Engineer: The target is TusD, a sulfurtransferase complex subunit from Gammaproteobacteria: MRFALLVTAAPDQEAAFLAWRFADAALAEGHEIVRVFFAGAGVAHGNLLSTPPRDETPLTARWQRLQEEHDIELVVCVAAALRRGVVDDLNARSWELPAANLAVGFLISGLGQLAEAQLEADRLVTFPG

The starting minibinder is: MKEKELNGFPLIWKFDDNKTFTFKYKDEEIIVTVKPEDYEKIKKAFLENLEKEKSFEEIFINVLLL

In silico complex, binder last:
């Protein structure tokens, strides 16, 4: 079965943890995740500097592991990312910023990526924040 | 909306348009859109799993992977 995920919950919200657990379980059962789309406060998942004060592995790193193991597409909404200070190398150069902070394995793109995933997927699961 | 206590907290749910399931539990909201032909299967599985003493996470994952 093919799933699309929309995550607008911030990485410190319980819905964001459930989103990762769902993706991990779905992939372990042999399902497909067409795309995980992070928007609103959810764009913080793509910030490599997202470090929780307590340790367990941060959600950013958990998503990176899934991307590496299953080649799933992790997309961060461009408008929400720029407003919230999540930038890739191209945007950092374009705005003459001192650094980029997009975590490896994430892509910045527009809402068209969500729309395409929704048409391709059998189910859409939204984790609002 | 319907409501039932699950492990000491209200679980609130709504089924819409023969394809959309909305769940609220411990101030978390989750929205699922399925194909219309899957609606009755998922609805039935959710209600059956709700009768079992499982966590919301277990119910949610088990049902949505059907």
């Amino acid at each position: 079965m093919r799933f699309a995920l929309l995550v607008t919950a911030a990485p410190d919200q319980e819905a964001a943890f459930l989103a990762w657990r769902f993706a991990d379980a779905a992939l372990a059962e042999g399902h497909e995740i067409v795309r995980v789309f992070f928007a609103g406060a959810g764009v913080a998942h793509g910030n490599l500097l997202s470090t929780p004060p307590r340790d367990e592995t941060p959600l950013t790193a958990r998503w990176q592991r899934l991307q590496e193991e299953h080649d799933i597409e992790l997309v961060v909404c461009v408008a929400a990312a720029l407003r919230r200070g999540v930038v890739d190398d191209l945007n950092a150069r374009s705005w003459e910023l001192p650094a980029a902070n997009l975590a490896v394995g994430f892509l910045i793109s527009g809402l068209g990526q969500l729309a395409e995933a929704q048409l391709e997927a059998d189910r859409l699961v939204t984790f609002p924040g | 909306m319907k409501e039932k206590e699950l492990n000491g907290f209200p679980l609130i749910w709504k089924f819409d348009d023969n394809k959309t399931f909305t769940f609220k539990y411990k101030d978390e909201e989750i929205i699922v859109t399925v194909k219309p032909e899957d609606y009755e299967k998922i609805k039935k599985a959710f209600l059956e799993n709700l009768e079992k003493e499982k966590s919301f996470e277990e119910i949610f994952i088990n049902v949505l992977l059907l």

Analyst: Every structure and outcome here is a computed prediction, not a laboratory measurement.

Engineer: Binder Leu65 nestles against target Phe3, Phe22, Ala25 and Ala26. With the starting design as template, would Leu65→Gln make a poorer binder?

Analyst: Yes, a far poorer one is predicted. Glutamine keeps target Phe22 and Ala26 and reaches His31, but loses Phe3 and Ala25. A polar amide probably suits this greasy patch badly.

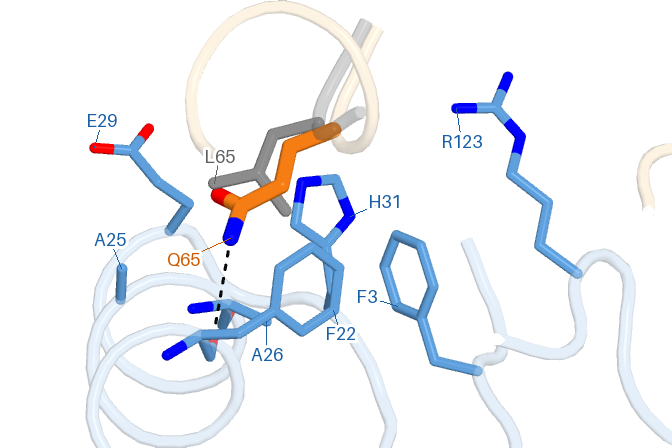
Leu65→Gln near target Phe3, Phe22, Ala25 and Ala26, with the old side chain gray, the new orange and target residues blue. Here and below, any dashes link polar atoms that lie close in one sampled model; the text goes by what most predictions agree on, which may be fewer bonds.

Engineer: Binder Ile61 touches target Arg21, Phe22 and Ala25. How would Ile61→Tyr with Leu65→Lys change engagement?

Analyst: Predicted engagement weakens greatly. Neither new residue can be placed reliably, so contacts offer no explanation, and either mutation could be responsible.

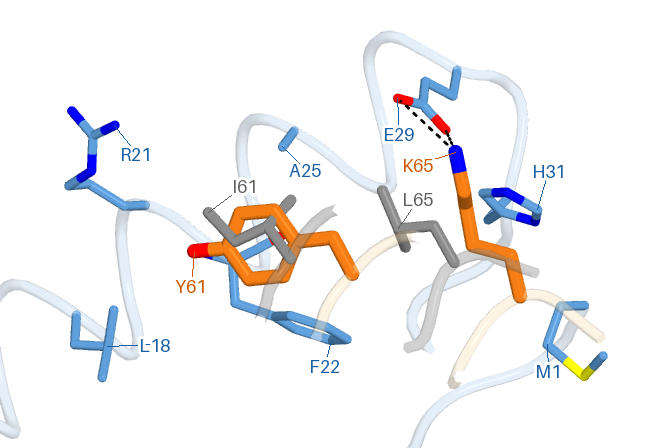
Ile61→Tyr and Leu65→Lys near target Arg21, Phe22 and Ala25.

Engineer: Binder Phe56 only grazes target Leu18. Does Phe56→Asn help, hurt or do neither?

Analyst: It hurts badly in the prediction. Asparagine makes no lasting target contact. With so little interface lost, the ring may matter for supporting the binder's own fold.

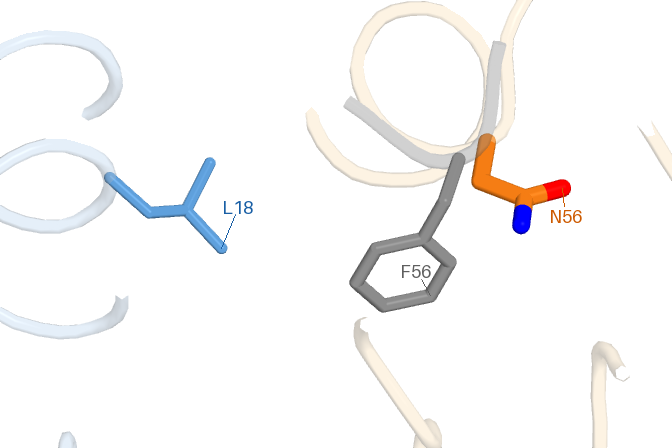
Phe56→Asn near target Leu18.

Engineer: Binder Leu64 touches target Phe22 and Val125, and its backbone hydrogen-bonds to Arg123. Does Leu64→Val reduce affinity?

Analyst: No, predicted affinity increases, and this mutant becomes the template. Valine keeps Phe22 and the Arg123 bond but loses Val125, while binder Glu28 loses its hydrogen bonds to the target backbone. These losses don't explain the gain.

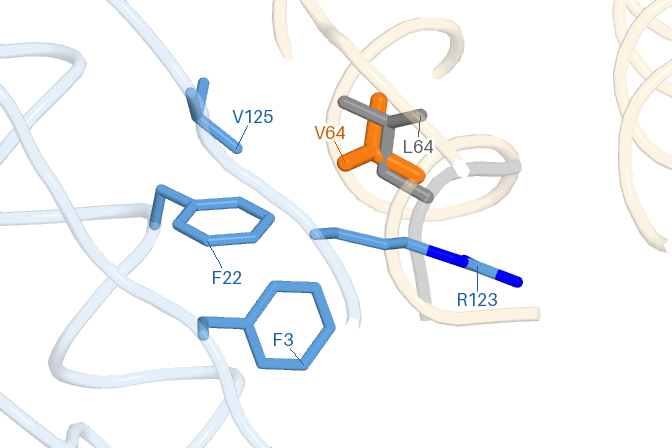
Leu64→Val near target Phe22, Arg123 and Val125.

Engineer: Binder Leu66 also bonds to target Arg123 through its backbone. Suppose Leu66→Pro were present: would binding be poorer?

Analyst: Yes, far poorer, as modelled. Proline meets target Met1 and His31, but the Arg123 bond disappears, and binder Ile61 leaves target Arg21 and Phe22. Proline's constrained backbone may distort the end of the binder's second helix.

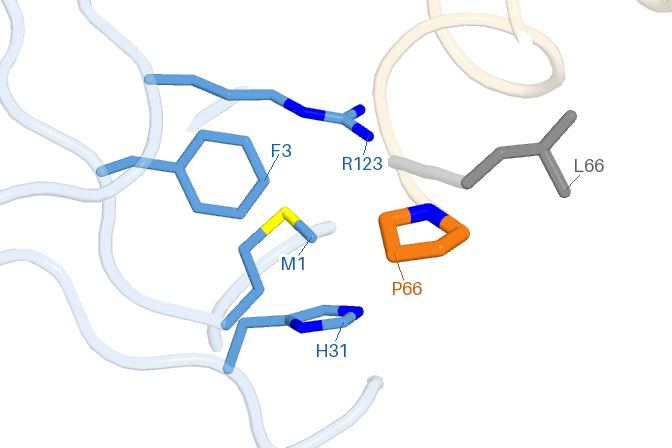
Leu66→Pro near target Met1, His31 and Arg123.

Engineer: Binder Val64 rests against target Phe22. What would Val64→Arg do to engagement?

Analyst: It is predicted to weaken it sharply. The arginine's placement is uncertain, but a long, charged side chain plausibly fits poorly in this hydrophobic spot.

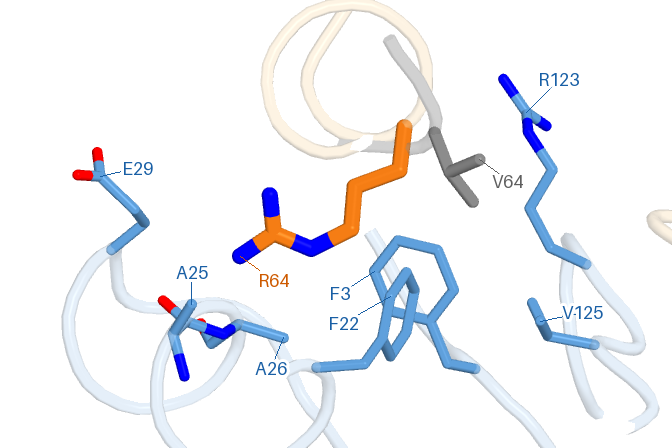
Val64→Arg near target Phe22, Arg123 and Val125.

Engineer: Binder Thr33 pairs backbones with target Leu124, and binder Phe60 contacts target Leu18, Phe22, Val125 and Phe127. How do you rate Thr33→Met with Phe60→Trp?

Analyst: The pair hurts predicted binding. Methionine keeps the pairing and adds packing against Leu124, while tryptophan retains only Phe22 and Phe127. The larger ring may be too bulky, though neither mutation is isolated.

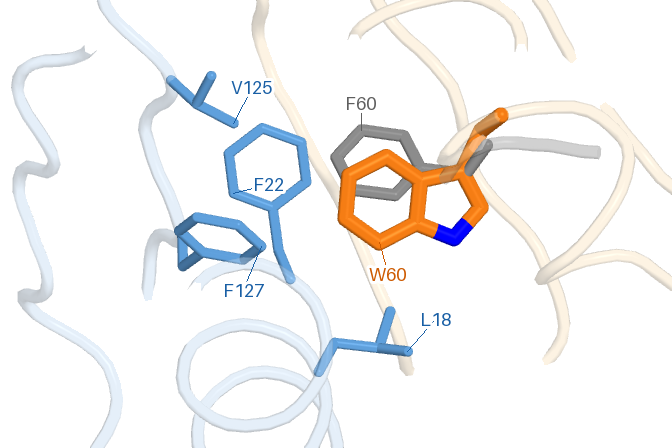
Phe60→Trp near target Leu18, Phe22, Val125 and Phe127.

Engineer: Glu28, on the binder's fourth strand, lies against target Glu14 and Ala15. Does Glu28→Ile lower affinity?

Analyst: No, computed affinity rises, making this the template. Isoleucine keeps both contacts and adds target Leu18. Removing a negative charge beside Glu14 and offering nonpolar surface may both contribute.

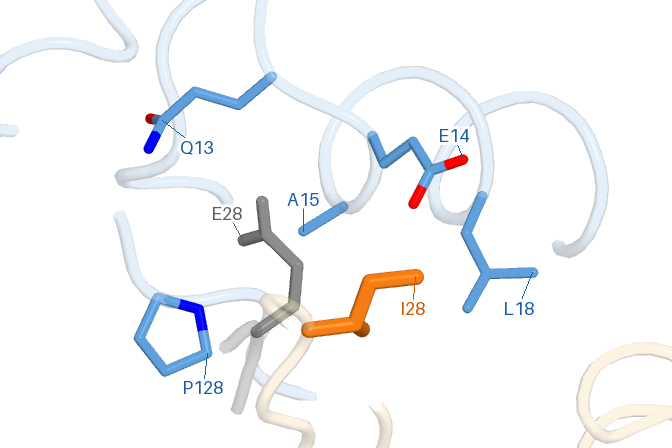
Glu28→Ile near target Glu14, Ala15 and Leu18.

Engineer: Binder Leu65 occupies the patch around target Phe3 and Phe22. Would Leu65→Phe give a poorer binder?

Analyst: Yes, the prediction is poorer. The ring keeps leucine's partners and adds target Glu29 and His31, but binder Ile61 loses target Phe22. The extra bulk may disturb neighbouring packing.

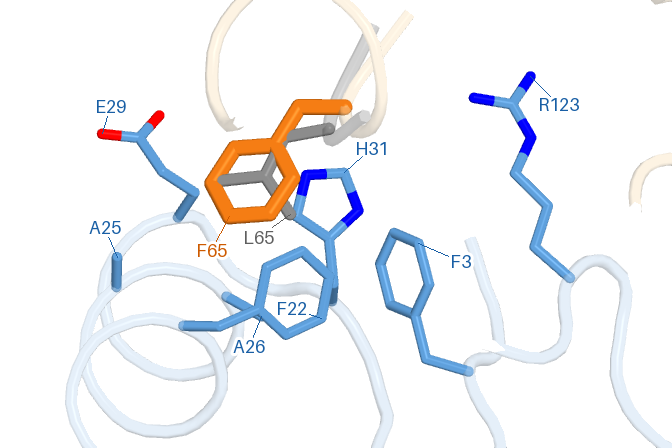
Leu65→Phe near target Phe3, Phe22, Glu29 and His31.

Engineer: Binder Phe56 skims target Leu18, and binder Leu65 fills that same patch. How would Phe56→Tyr with Leu65→Lys alter engagement?

Analyst: Modelled engagement falls steeply. Tyrosine brushes target Glu14, while lysine abandons the patch for a salt bridge with target Glu29. That bridge probably cannot replace the hydrophobic packing, although tyrosine may share the blame.

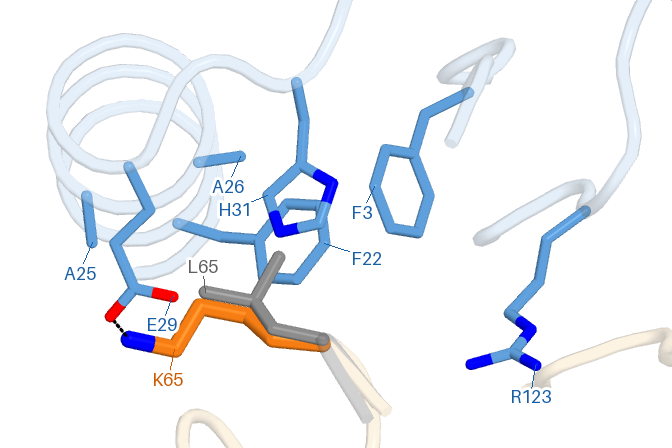
Leu65→Lys near target Phe3, Phe22 and Glu29.

Engineer: Binder Ile42, in the first helix, touches target Arg123, and binder Ile61 now touches only target Phe22. Is Ile42→Gln with Ile61→Trp helpful, harmful or neutral?

Analyst: Very harmful, by prediction. Glutamine still meets Arg123, and tryptophan spreads across target Leu18, Arg21, Phe22 and Ala25. However, binder Asp38 loses its salt bridge to Arg123, and binder Val32 leaves target Val125. Together the mutations may shift how the binder sits.

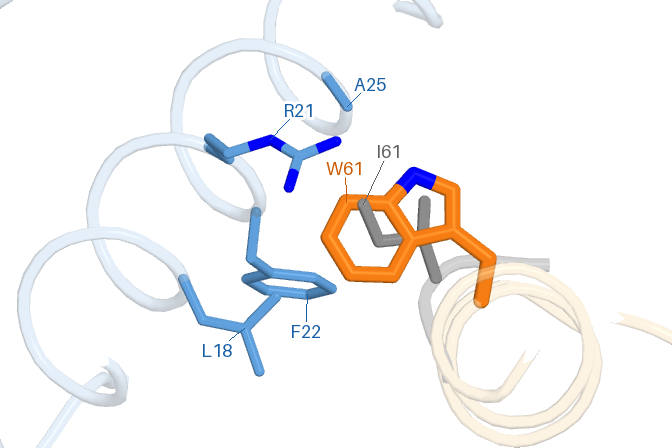
Ile61→Trp near target Leu18, Arg21, Phe22 and Ala25.

Engineer: Binder Ile30 contacts target Leu18 and Phe127, while binder Thr33 pairs with target Leu124. Does Ile30→Val with Thr33→Gln reduce affinity?

Analyst: No, affinity is expected to increase, and both join the template. Valine keeps only Phe127, glutamine preserves the pairing and leans on Leu124, and binder Ile61 regains target Arg21. The strand may sit more snugly, but the credit cannot be divided.

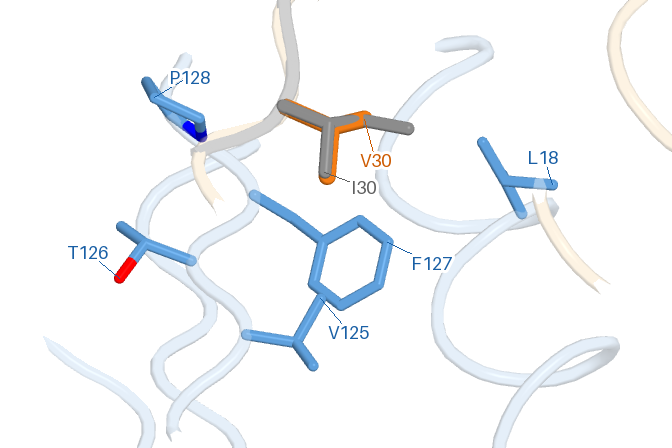
Ile30→Val near target Leu18 and Phe127.

Engineer: Binder Glu57 touches target Leu18 and forms a salt bridge with Arg21. Suppose it becomes Glu57→Asp: is the binder poorer?

Analyst: No, it is predicted to be about as good, so the template stays. Aspartate keeps both interactions, suggesting that either acid can reach the arginine.

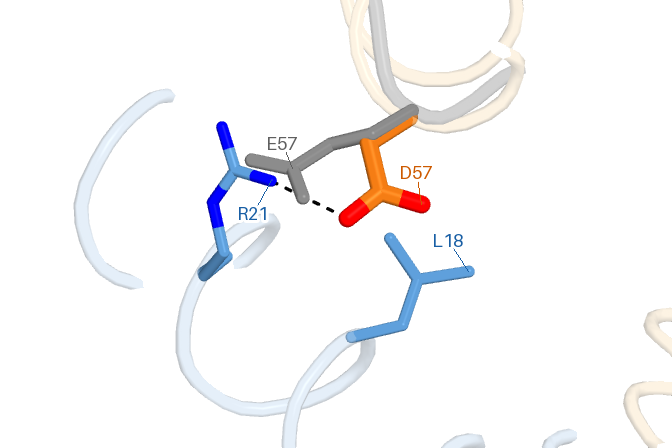
Glu57→Asp near target Leu18 and Arg21.

Engineer: Binder Leu66 offers its backbone to target Arg123. How would Leu66→Phe affect engagement?

Analyst: Computed engagement is essentially unchanged, and leucine stays. The hydrogen bond survives, unlike with proline, so the backbone probably matters more here than the side chain.

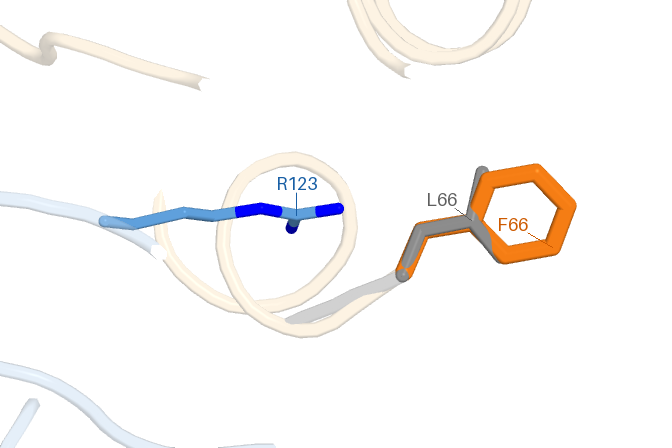
Leu66→Phe near target Arg123.

Engineer: Binder Lys35 forms a salt bridge with target Asp122 but sits near the like-charged Arg2, as binder Lys41 does near target Arg123. How does Lys35→Val with Lys41→Arg rate?

Analyst: Neutral in the prediction, so neither is kept. Valine trades the bridge for a backbone hydrogen bond with Asp122 and removes the charge near Arg2, changes that may cancel. The new arginine remains near Arg123.

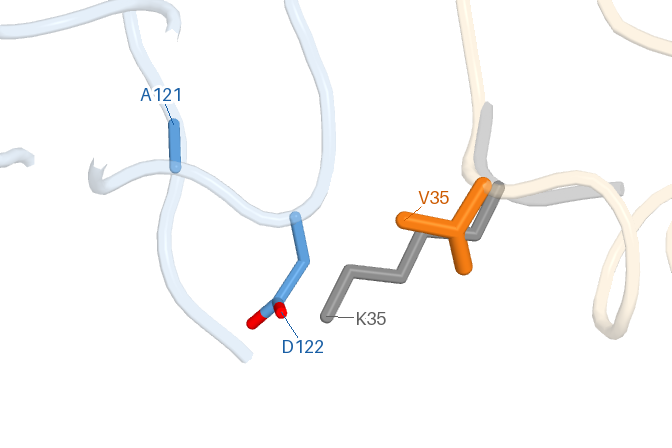
Lys35→Val near target Ala121 and Asp122.

Engineer: Binder Phe60 spans target Leu18, Phe22, Val125 and Phe127. Does Phe60→Leu cost affinity?

Analyst: No, predicted affinity seems steady, and the template stands. Leucine keeps only Leu18, but binder Phe56 settles against Leu18 and binder Ile61 reaches target Ala25, perhaps compensating.

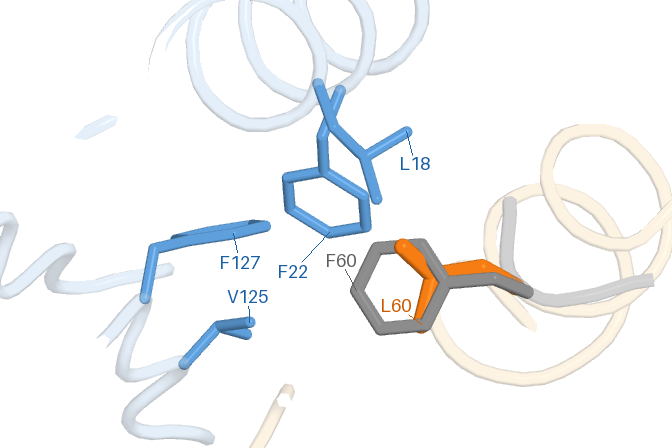
Phe60→Leu near target Leu18, Phe22, Val125 and Phe127.

Engineer: Which design is best overall?

Analyst: The one carrying Glu28→Ile, Ile30→Val, Thr33→Gln and Leu64→Val, which is predicted to be far better than the start and has a confidently modelled interface: MKEKELNGFPLIWKFDDNKTFTFKYKDIEVIVQVKPEDYEKIKKAFLENLEKEKSFEEIFINVVLL

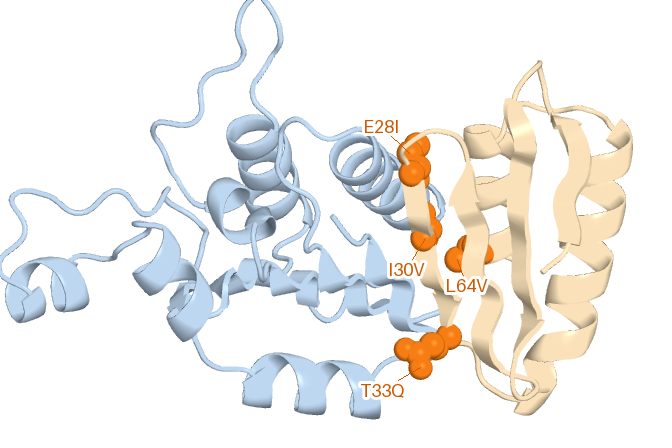
The final complex, with the target pale blue, the binder pale orange and side chains that differ from the start as orange spheres.

Engineer: What does this target want from a binder?

Analyst: The predictions favor a strand and a helix working together. On the strand, binder positions 31 and 33 pair backbones with target Thr126 and Leu124. Nonpolar isoleucine is preferred to glutamate at binder position 28, and Val30 with Gln33 is favored as a pair.

On the helix, binder positions 60, 61, 64 and 65 cover the area around target Phe22 with hydrophobic side chains: phenylalanine or leucine at 60, isoleucine at 61, valine at 64 and leucine at 65. Binder Phe56 is worth keeping despite its slight contact. Acids at binder positions 38 and 57 meet target Arg123 and Arg21, respectively.

The predictions disfavor glutamine or phenylalanine at 65, arginine at 64, asparagine at 56 and proline at 66. Lysine at 65 and larger aromatics at 60 or 61 also look risky, though they appear only alongside other mutations.